# Side-chain changes in a minibinder against an AraC/XylS-type protein

The target was a helix-turn-helix AraC/XylS-type domain-containing protein from an Alteromonas bacterium, and the sequence used may represent one domain of it. The site was a largely helical surface mixing hydrophobic and charged side chains.

Target sequence: MARPKRFNTAQDFELQLSRIIEGLIDYHSRLPELERKDIQVAQIAEKLGVSINTLRRWCQEFSGVSAREFLAIYRVEKAKLLLKSGFKSSDVAHQLAFTEHKTFSALFKRHAHKTPSNFANYLFSAETSFLLSTRNYKAIKCLE

The starting binder had 64 residues and two helices: SKEMQEDGKELAKRYSEGALFRYLRLAKKAKKGEKLTKEEKEELKEVFKEFNKFARKHFGEEIQ

The predicted pose of the binder on its target:
């Protein structure tokens, strides 16, 4: 049976990459603590059936961000929802397959501009736009 | 709070796996001032509906 070798749209690529990343998160977060390792870009390439170099070219062509940054964005945006849903920062890091909380916290602060604890403790009154990045959500909502 | 955690976990998985990067691309396009197609606008409305449903249920927030 022929394997897909390329994607027709950025959306197709991003959807498949997101599904692969979710599967890797699920697998790694369920491993015993002593067996845990951080998710590697090489594992993503393996699941796609391509070299790391091909994955880099596809990320540039279809998404405009590296595979490492794609993984980072995926986990941070998921983390925002989990934190607002009442999970503790340490639980969120574990659920998202981080091996060290400090790695999660640094990554989260870089993308969200708040620590996970501050983000979780922020009083929610208009937080729907905050969950989606307030600037982007508000700009989009004003389209009509 | 346990219901909120369960609802939020399911929403986070569904959103991240199926819609996140599609939403981010469209948001970036709109922020640059580019016109969105009718299909692209409808995709954004679907994302907003899911998040607003969660916000209404757990935080009592009105749709803006």
């Amino acid at each position: 049976m022929a394997r897909p070798k390329r994607f027709n749209t950025a959306q197709d690529f991003e959807l498949q990459l997101s599904r692969i990343i979710e599967g890797l998160i699920d697998y790694h977060s369920r491993l015993p603590e002593l067996e845990r390792k951080d998710i590697q870009v090489a594992q993503i390439a393996e699941k796609l059936g391509v070299s790391i170099n091909t994955l880099r070219r596809w990320c540039q062509e279809f998404s405009g961000v590296s595979a490492r940054e794609f993984l980072a964005i995926y986990r941070v945006e998921k983390a925002k929802l989990l934190l607002k849903s009442g999970f503790k920062s340490s639980d969120v890091a574990h659920q998202l397959a981080f091996t060290e909380h400090k790695t999660f916290s640094a990554l989260f602060k870089r993308h969200a501009h708040k620590t996970p604890s501050n983000f979780a403790n922020y009083l929610f009154s208009a937080e729907t736009s905050f969950l989606l990045s307030t600037r982007n959500y508000k700009a989009i909502k004003c389209l009509e | 709070s346990k219901e909120m955690q369960e609802d939020g976990k399911e929403l986070a998985k569904r959103y991240s796996e199926g819609a996140l990067f599609r939403y981010l691309r469209l948001a970036k396009k709109a922020k640059k001032g580019e016109k969105l197609t009718k299909e692209e606008k409808e995709e954004l409305k679907e994302v907003f509906k899911e998040f607003n449903k969660f916000a209404r249920k757990h935080f009592g927030e009105e749709i803006q």

Every structure and binding outcome here was computed, and none came from experiment. Each design was made from, and compared with, the best one so far, called the template. Changed positions belong to the binder, and the residues they contact belong to the target.

## F21W + A27E + K31N

In the binder's first helix, Phe21 lay against target Glu14, Phe70, Ile73 and Tyr74, Ala27 met Asn136 and Ile140, and Lys31 sat near the like-charged Arg135. The design was far superior by the score and became the template.

Trp21 kept the old partners except Tyr74, while Glu27 and Asn31 both hydrogen-bonded to Asn136, the former to its backbone. The binder shifted, and its Tyr15 gained a hydrogen bond to target Arg135. Relief of charge repulsion and better polar pairing may both have helped.

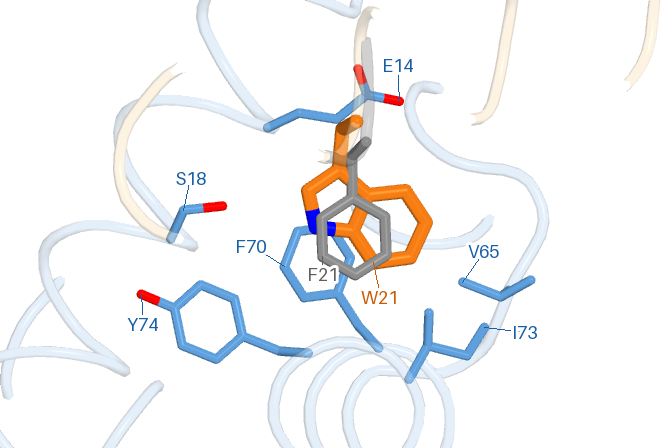
F21W (old side chain gray, new orange) is shown with target residues in blue, including Glu14, Phe70 and Ile73. Here and below, any dashes link polar atoms that lie close in one sampled model; the description keeps to bonds found in a majority of the models.

## W21F + R25T + E27L

Trp21 covered target Phe70 and Ile73, Arg25 formed a salt bridge with Glu14, and Glu27 bonded to Asn136. Replacing them was predicted to be severely damaging. No reliable binding mode emerged, plausibly because threonine and leucine could not reproduce those polar links.

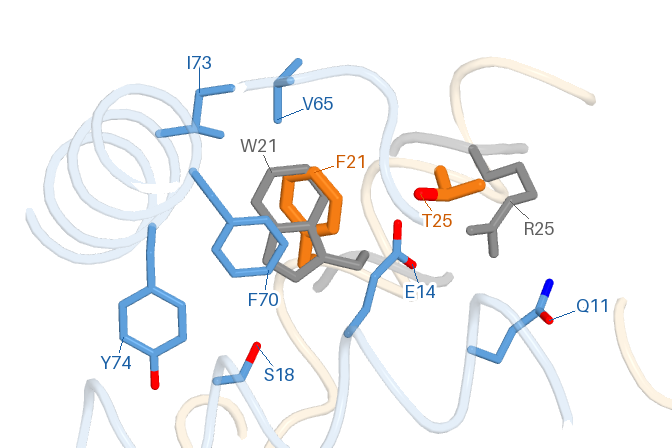
W21F and R25T are shown near target Glu14, Phe70 and Ile73.

## A12V + K13E + A30L

Along the first helix, Ala12 nestled against target Lys78, Leu81 and Leu82, Lys13 met Glu22, and Ala30 grazed Lys138, Ala139 and Cys142. The design underperformed badly in silico, and its placement was uncertain. Crowding from the larger side chains, or repulsion between Glu13 and target Glu22, could have been responsible.

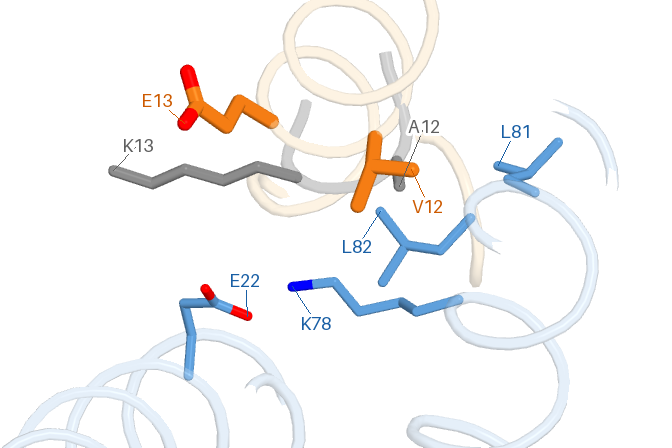
A12V and K13E are shown with target Glu22, Lys78, Leu81 and Leu82.

## R25K + L36Y + L44F + F51L

Arg25 paired with target Glu14, and Leu36 in the connecting loop met Cys142. In the second helix, Leu44 touched Leu143, and Phe51 touched Leu81, Leu131 and Arg135. A much weaker binder was expected from these changes.

The binder moved, Lys25 lost the salt bridge, and Leu51 reached only Leu131 and Leu132. Tyr36 met Leu143 and Phe44 spread over Ala139, Ile140 and Leu143, apparently without compensating.

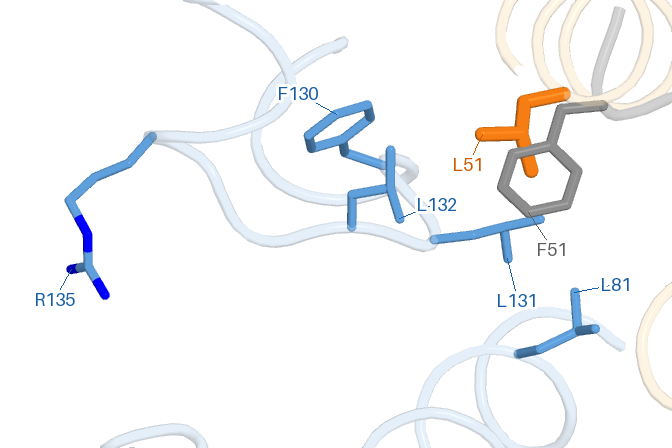
F51L is shown among target Leu81, Leu131, Leu132 and Arg135.

## G18R + Y23K + K41R

Tyr23 rested on target Arg135 and Ala139 and bonded to the Asn136 backbone. Gly18 only brushed Leu15, as Lys41 did Cys142 and Leu143. The design was inferior by the score.

In the shifted complex, Lys23 merely skimmed Glu77 and neither new arginine made a substantial contact. A flexible cation probably suited the surroundings of target Arg135 less well than an aromatic ring.

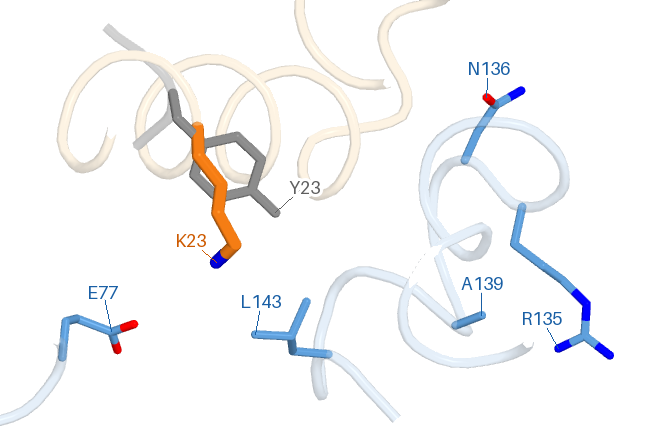
Y23K is shown with target Glu77, Arg135, Asn136 and Ala139.

## L24F + R25Q + F59I

Leu24 lay at the fringe of target Ile73 and Glu77, Arg25 paired with Glu14, and Phe59 leaned on Phe130. In silico, the design fell far below the template. It could not be placed with confidence, perhaps reflecting the loss of both a charge pair and an aromatic contact.

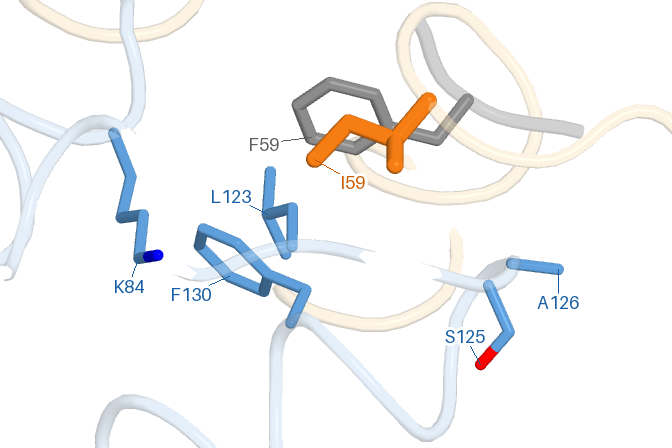
F59I is shown near target Lys84, Leu123 and Phe130.

## W21F + E27A + N31K + F51A

This design restored the starting residues at Trp21, beside target Phe70, and at Glu27 and Asn31, both bonded to Asn136. It also truncated Phe51, which touched Leu81, Leu131 and Arg135. The combination was predicted to be highly damaging.

The binder shifted, the bonds from positions 27 and 31 to Asn136 vanished, and Lys31 again approached Arg135. Phe21 regained Tyr74, but Ala51 retained only Leu131. Renewed repulsion and poorer hydrophobic filling were both likely costs.

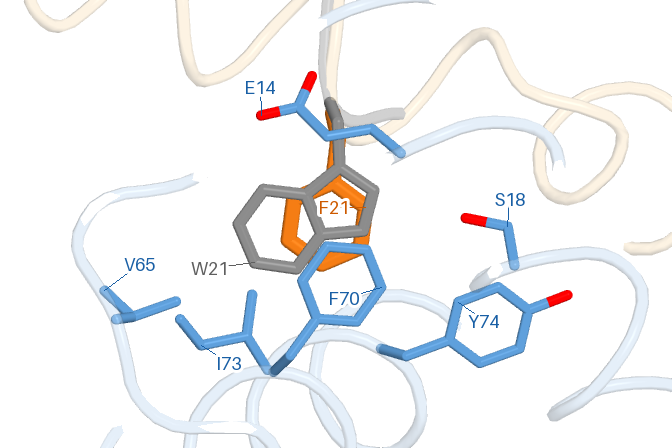
W21F is shown with target Glu14, Phe70, Ile73 and Tyr74.

## K9F + E17G + R22Q + K41R

Lys9 lay across target Leu82 and Phe87, Glu17 contacted Arg19, Glu22 and Tyr74, Arg22 met Gln11, and Lys41 bordered Cys142 and Leu143. The result was markedly inferior by the score.

Phe9 kept only Phe87, Gly17 and Gln22 had no lasting partners, and Arg41 stayed peripheral. Besides shedding contacts, glycine may have destabilized the first helix.

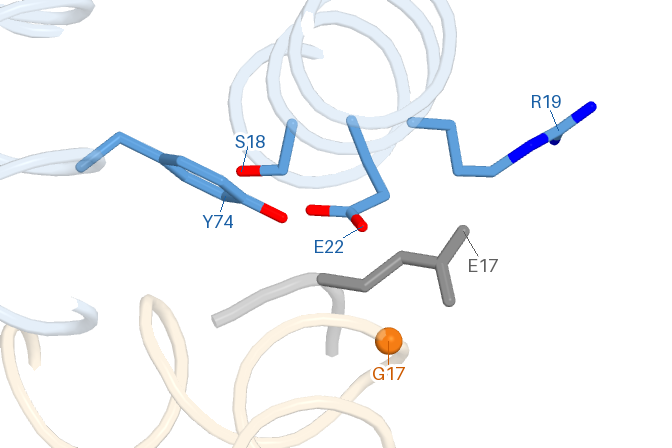
E17G is shown opposite target Arg19, Glu22 and Tyr74.

## K9R + F51R + F54M

Lys9 touched target Leu82 and Phe87, Phe51 sat by Leu81, Leu131 and Arg135, and Phe54 met Ser85 and Phe130. This design was expected to bind far more weakly, and no dependable complex was obtained. Arg51 would have put a charge among leucines and beside another arginine, a plausible liability.

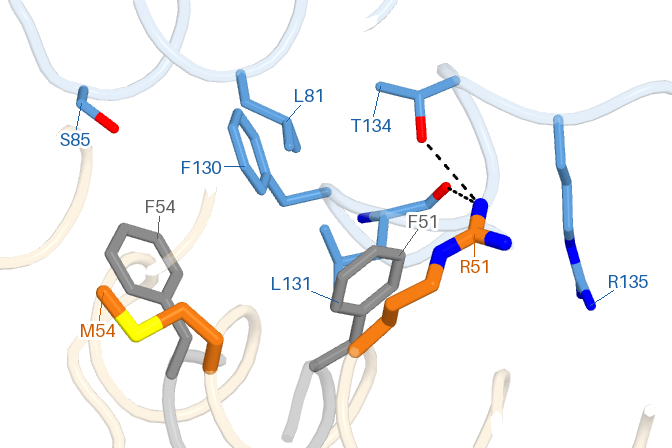
F51R and F54M are shown with target Leu81, Ser85, Phe130, Leu131 and Arg135.

## K9S

Only Lys9, the partner of target Leu82 and Phe87, was changed. Serine was predicted to be very damaging and left the binding mode unresolved. It lacks lysine's long aliphatic stem and favors helices less, though the contacts alone did not explain so large an effect.

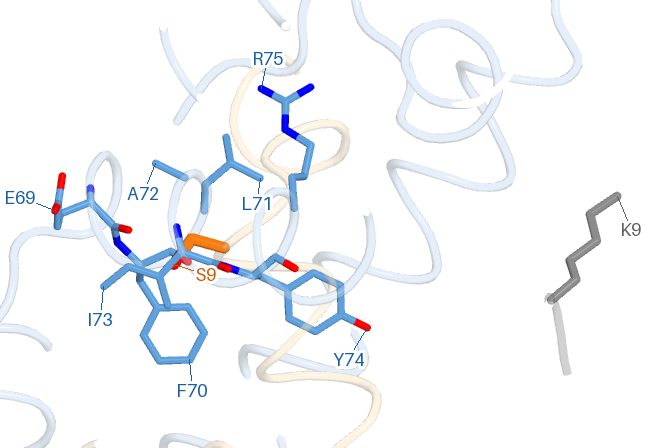
K9S, laid onto the template's pose, is shown with target residues Glu69 through Arg75.

## A30V

Ala30 made only glancing contact with target Lys138, Ala139 and Cys142. The valine design outperformed the template in silico and replaced it.

Val30 settled against those same residues, although binder Tyr23 lost touch with Ala139. A modest increase in hydrophobic bulk probably filled a shallow gap. Leucine had been tried here only alongside other changes, so the size limit remained unknown.

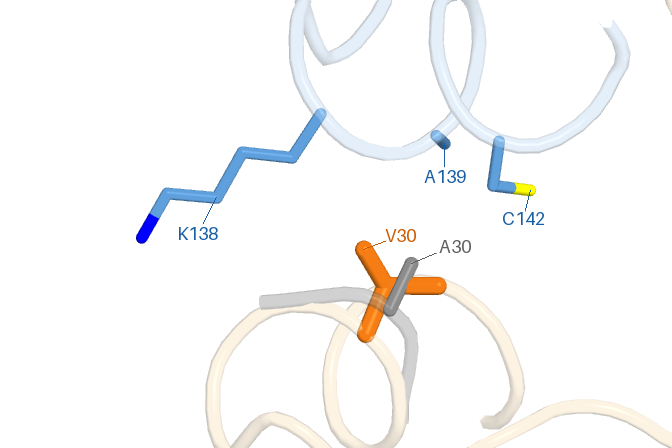
A30V is shown against target Lys138, Ala139 and Cys142.

## M4R + Y15F + R22P + F59Y

Met4 touched target Ser85, Tyr15 lay against Leu81 and hydrogen-bonded to Arg135, Arg22 met Gln11, and Phe59 contacted Phe130. Together the changes were predicted to be advantageous, and all were carried forward.

Arg4 bonded to the Ser85 backbone, while Tyr59 bonded to the Lys84 backbone and touched Leu123. Pro22 kept Gln11, and Phe15 remained against Leu81 and Arg135, so the Tyr15 hydroxyl appeared dispensable. The new backbone bonds may explain the gain, but neither was tested alone.

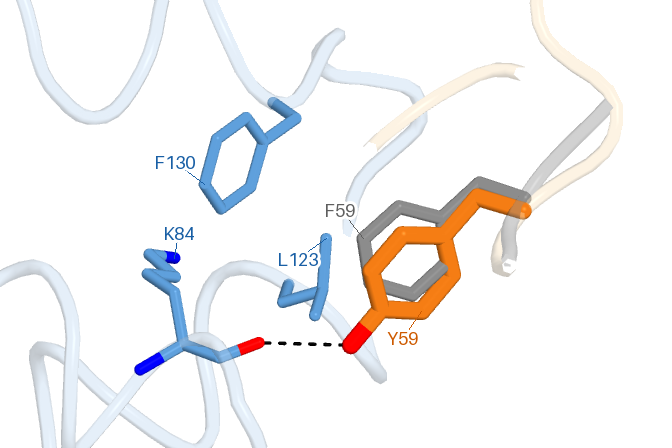
F59Y is shown with target Lys84, Leu123 and Phe130.

## L20V + R25K + E27D

Leu20 contacted target Tyr74 and Glu77, Arg25 paired with Glu14, and Glu27 rested on Asn136. Although chemically conservative, the changes made the design far inferior by the score.

As the binder shifted, Val20 lost Tyr74 and Asp27 left Asn136. Lys25 preserved the salt bridge, suggesting that this pair was insufficient and that side-chain reach mattered.

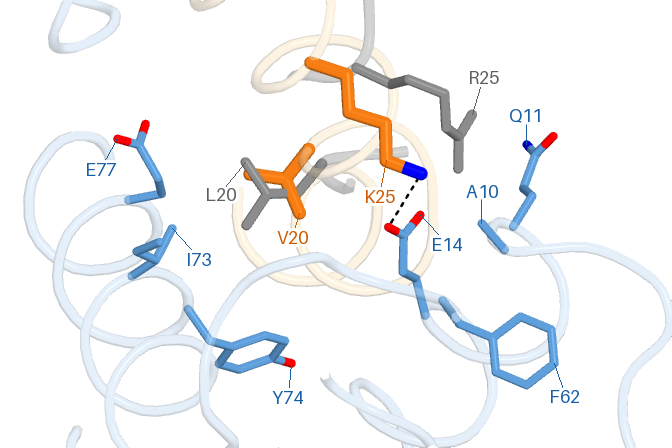
L20V and R25K are shown near target Glu14, Tyr74 and Glu77.

## L20Y + L44R + A55S

Leu20 adjoined target Tyr74 and Glu77, Leu44 touched Leu143, and Ala55 faced Phe130. The design underperformed heavily in silico and gave no trustworthy arrangement. Each change added polarity to a nonpolar contact, and tyrosine may also have been too bulky.

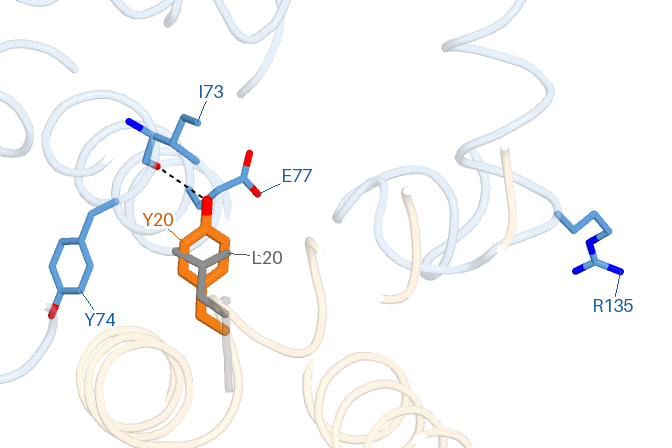
L20Y is shown with target Ile73, Tyr74 and Glu77.

## Q5R + K13R + W21P + K41A

Gln5 bonded to the backbone of target Gly86, Lys13 met Glu22, Trp21 covered Glu14, Val65, Phe70 and Ile73, and Lys41 touched Leu143. Much weaker binding was expected, and the binder's position was poorly defined. Pro21 removed a large ring and, next to Pro22, may have distorted the helix.

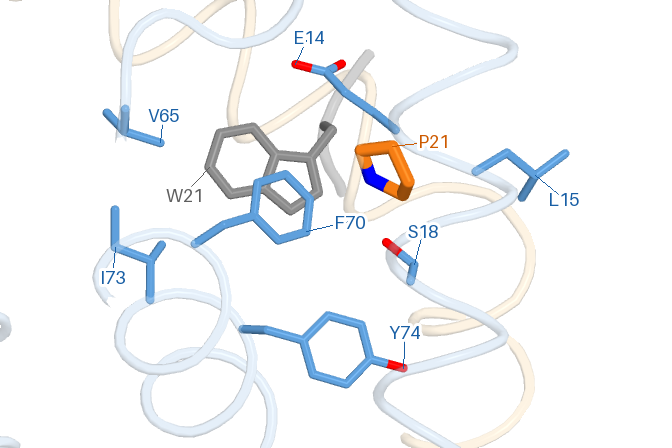
W21P is shown with target Glu14, Val65, Phe70 and Ile73.

## E17S + Y23W + E27Y

Glu17 contacted target Arg19, Glu22 and Tyr74, Tyr23 engaged Arg135 and the Asn136 backbone, and Glu27 also met Asn136. The changes were predicted to be strongly damaging. No convincing complex formed, possibly because serine was too short and the larger rings crowded the target's Asn136 loop.

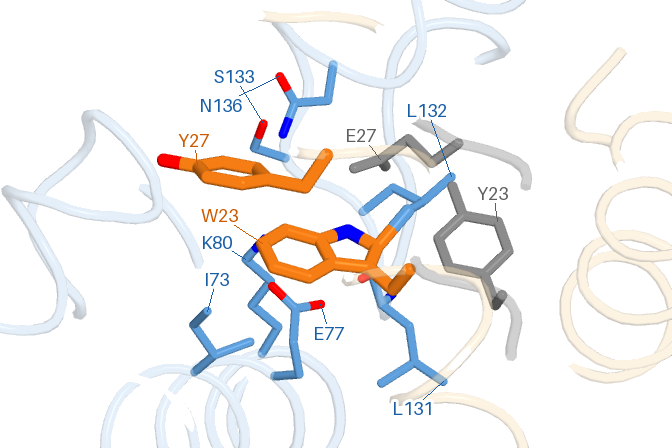
Y23W and E27Y are shown near target Glu77, Leu132 and Asn136.

## K9L

Lys9 still lay across target Leu82 and Phe87. With leucine there, the design was expected to be a weaker binder.

Leu9 retained both partners, and binder Leu36 gained Cys142, so the contacts did not account for the decline. Lysine's length or charge may have contributed something that hydrophobicity alone could not.

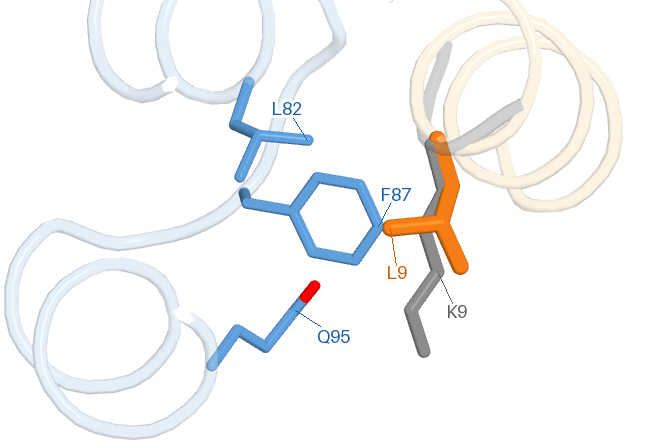
K9L is shown with target Leu82, Phe87 and Gln95.

## The final design

The best design combined F21W + A27E + K31N, A30V and M4R + Y15F + R22P + F59Y. It far outperformed the starting binder in silico, with a confidently predicted interface.

Final sequence: SKERQEDGKELAKRFSEGALWPYLRLEKKVNKGEKLTKEEKEELKEVFKEFNKFARKHYGEEIQ

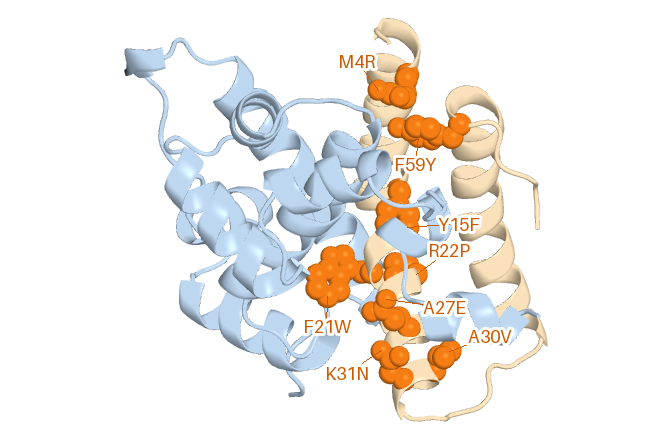
The final complex is shown with the target pale blue, the binder pale orange and side chains differing from the start as orange spheres.

## What the predictions favor

The predictions favored aromatic binder residues over the target's hydrophobic patches: Trp21 at Phe70 and Ile73, Phe15 and Phe51 at Leu81 and Arg135, and Phe54 at Phe130. Binder Phe48 and Leu44 covered the region around target Leu143, and Leu20 met Tyr74.

The preferred polar arrangement placed binder Arg25 at target Glu14, Glu17 by Arg19, and Tyr23, Glu27 and Asn31 around Asn136. Binder Arg4, Gln5 and Tyr59 bonded to the target backbone from Lys84 to Gly86.

Single changes gave the firmest evidence, favoring valine over alanine at binder position 30 and lysine over serine or leucine at position 9. The combined changes argued more tentatively against positive charge near target Arg135, polar groups at hydrophobic contacts, shorter side chains at binder positions 17, 20, 27 and 51, and glycine at 17 or proline at 21.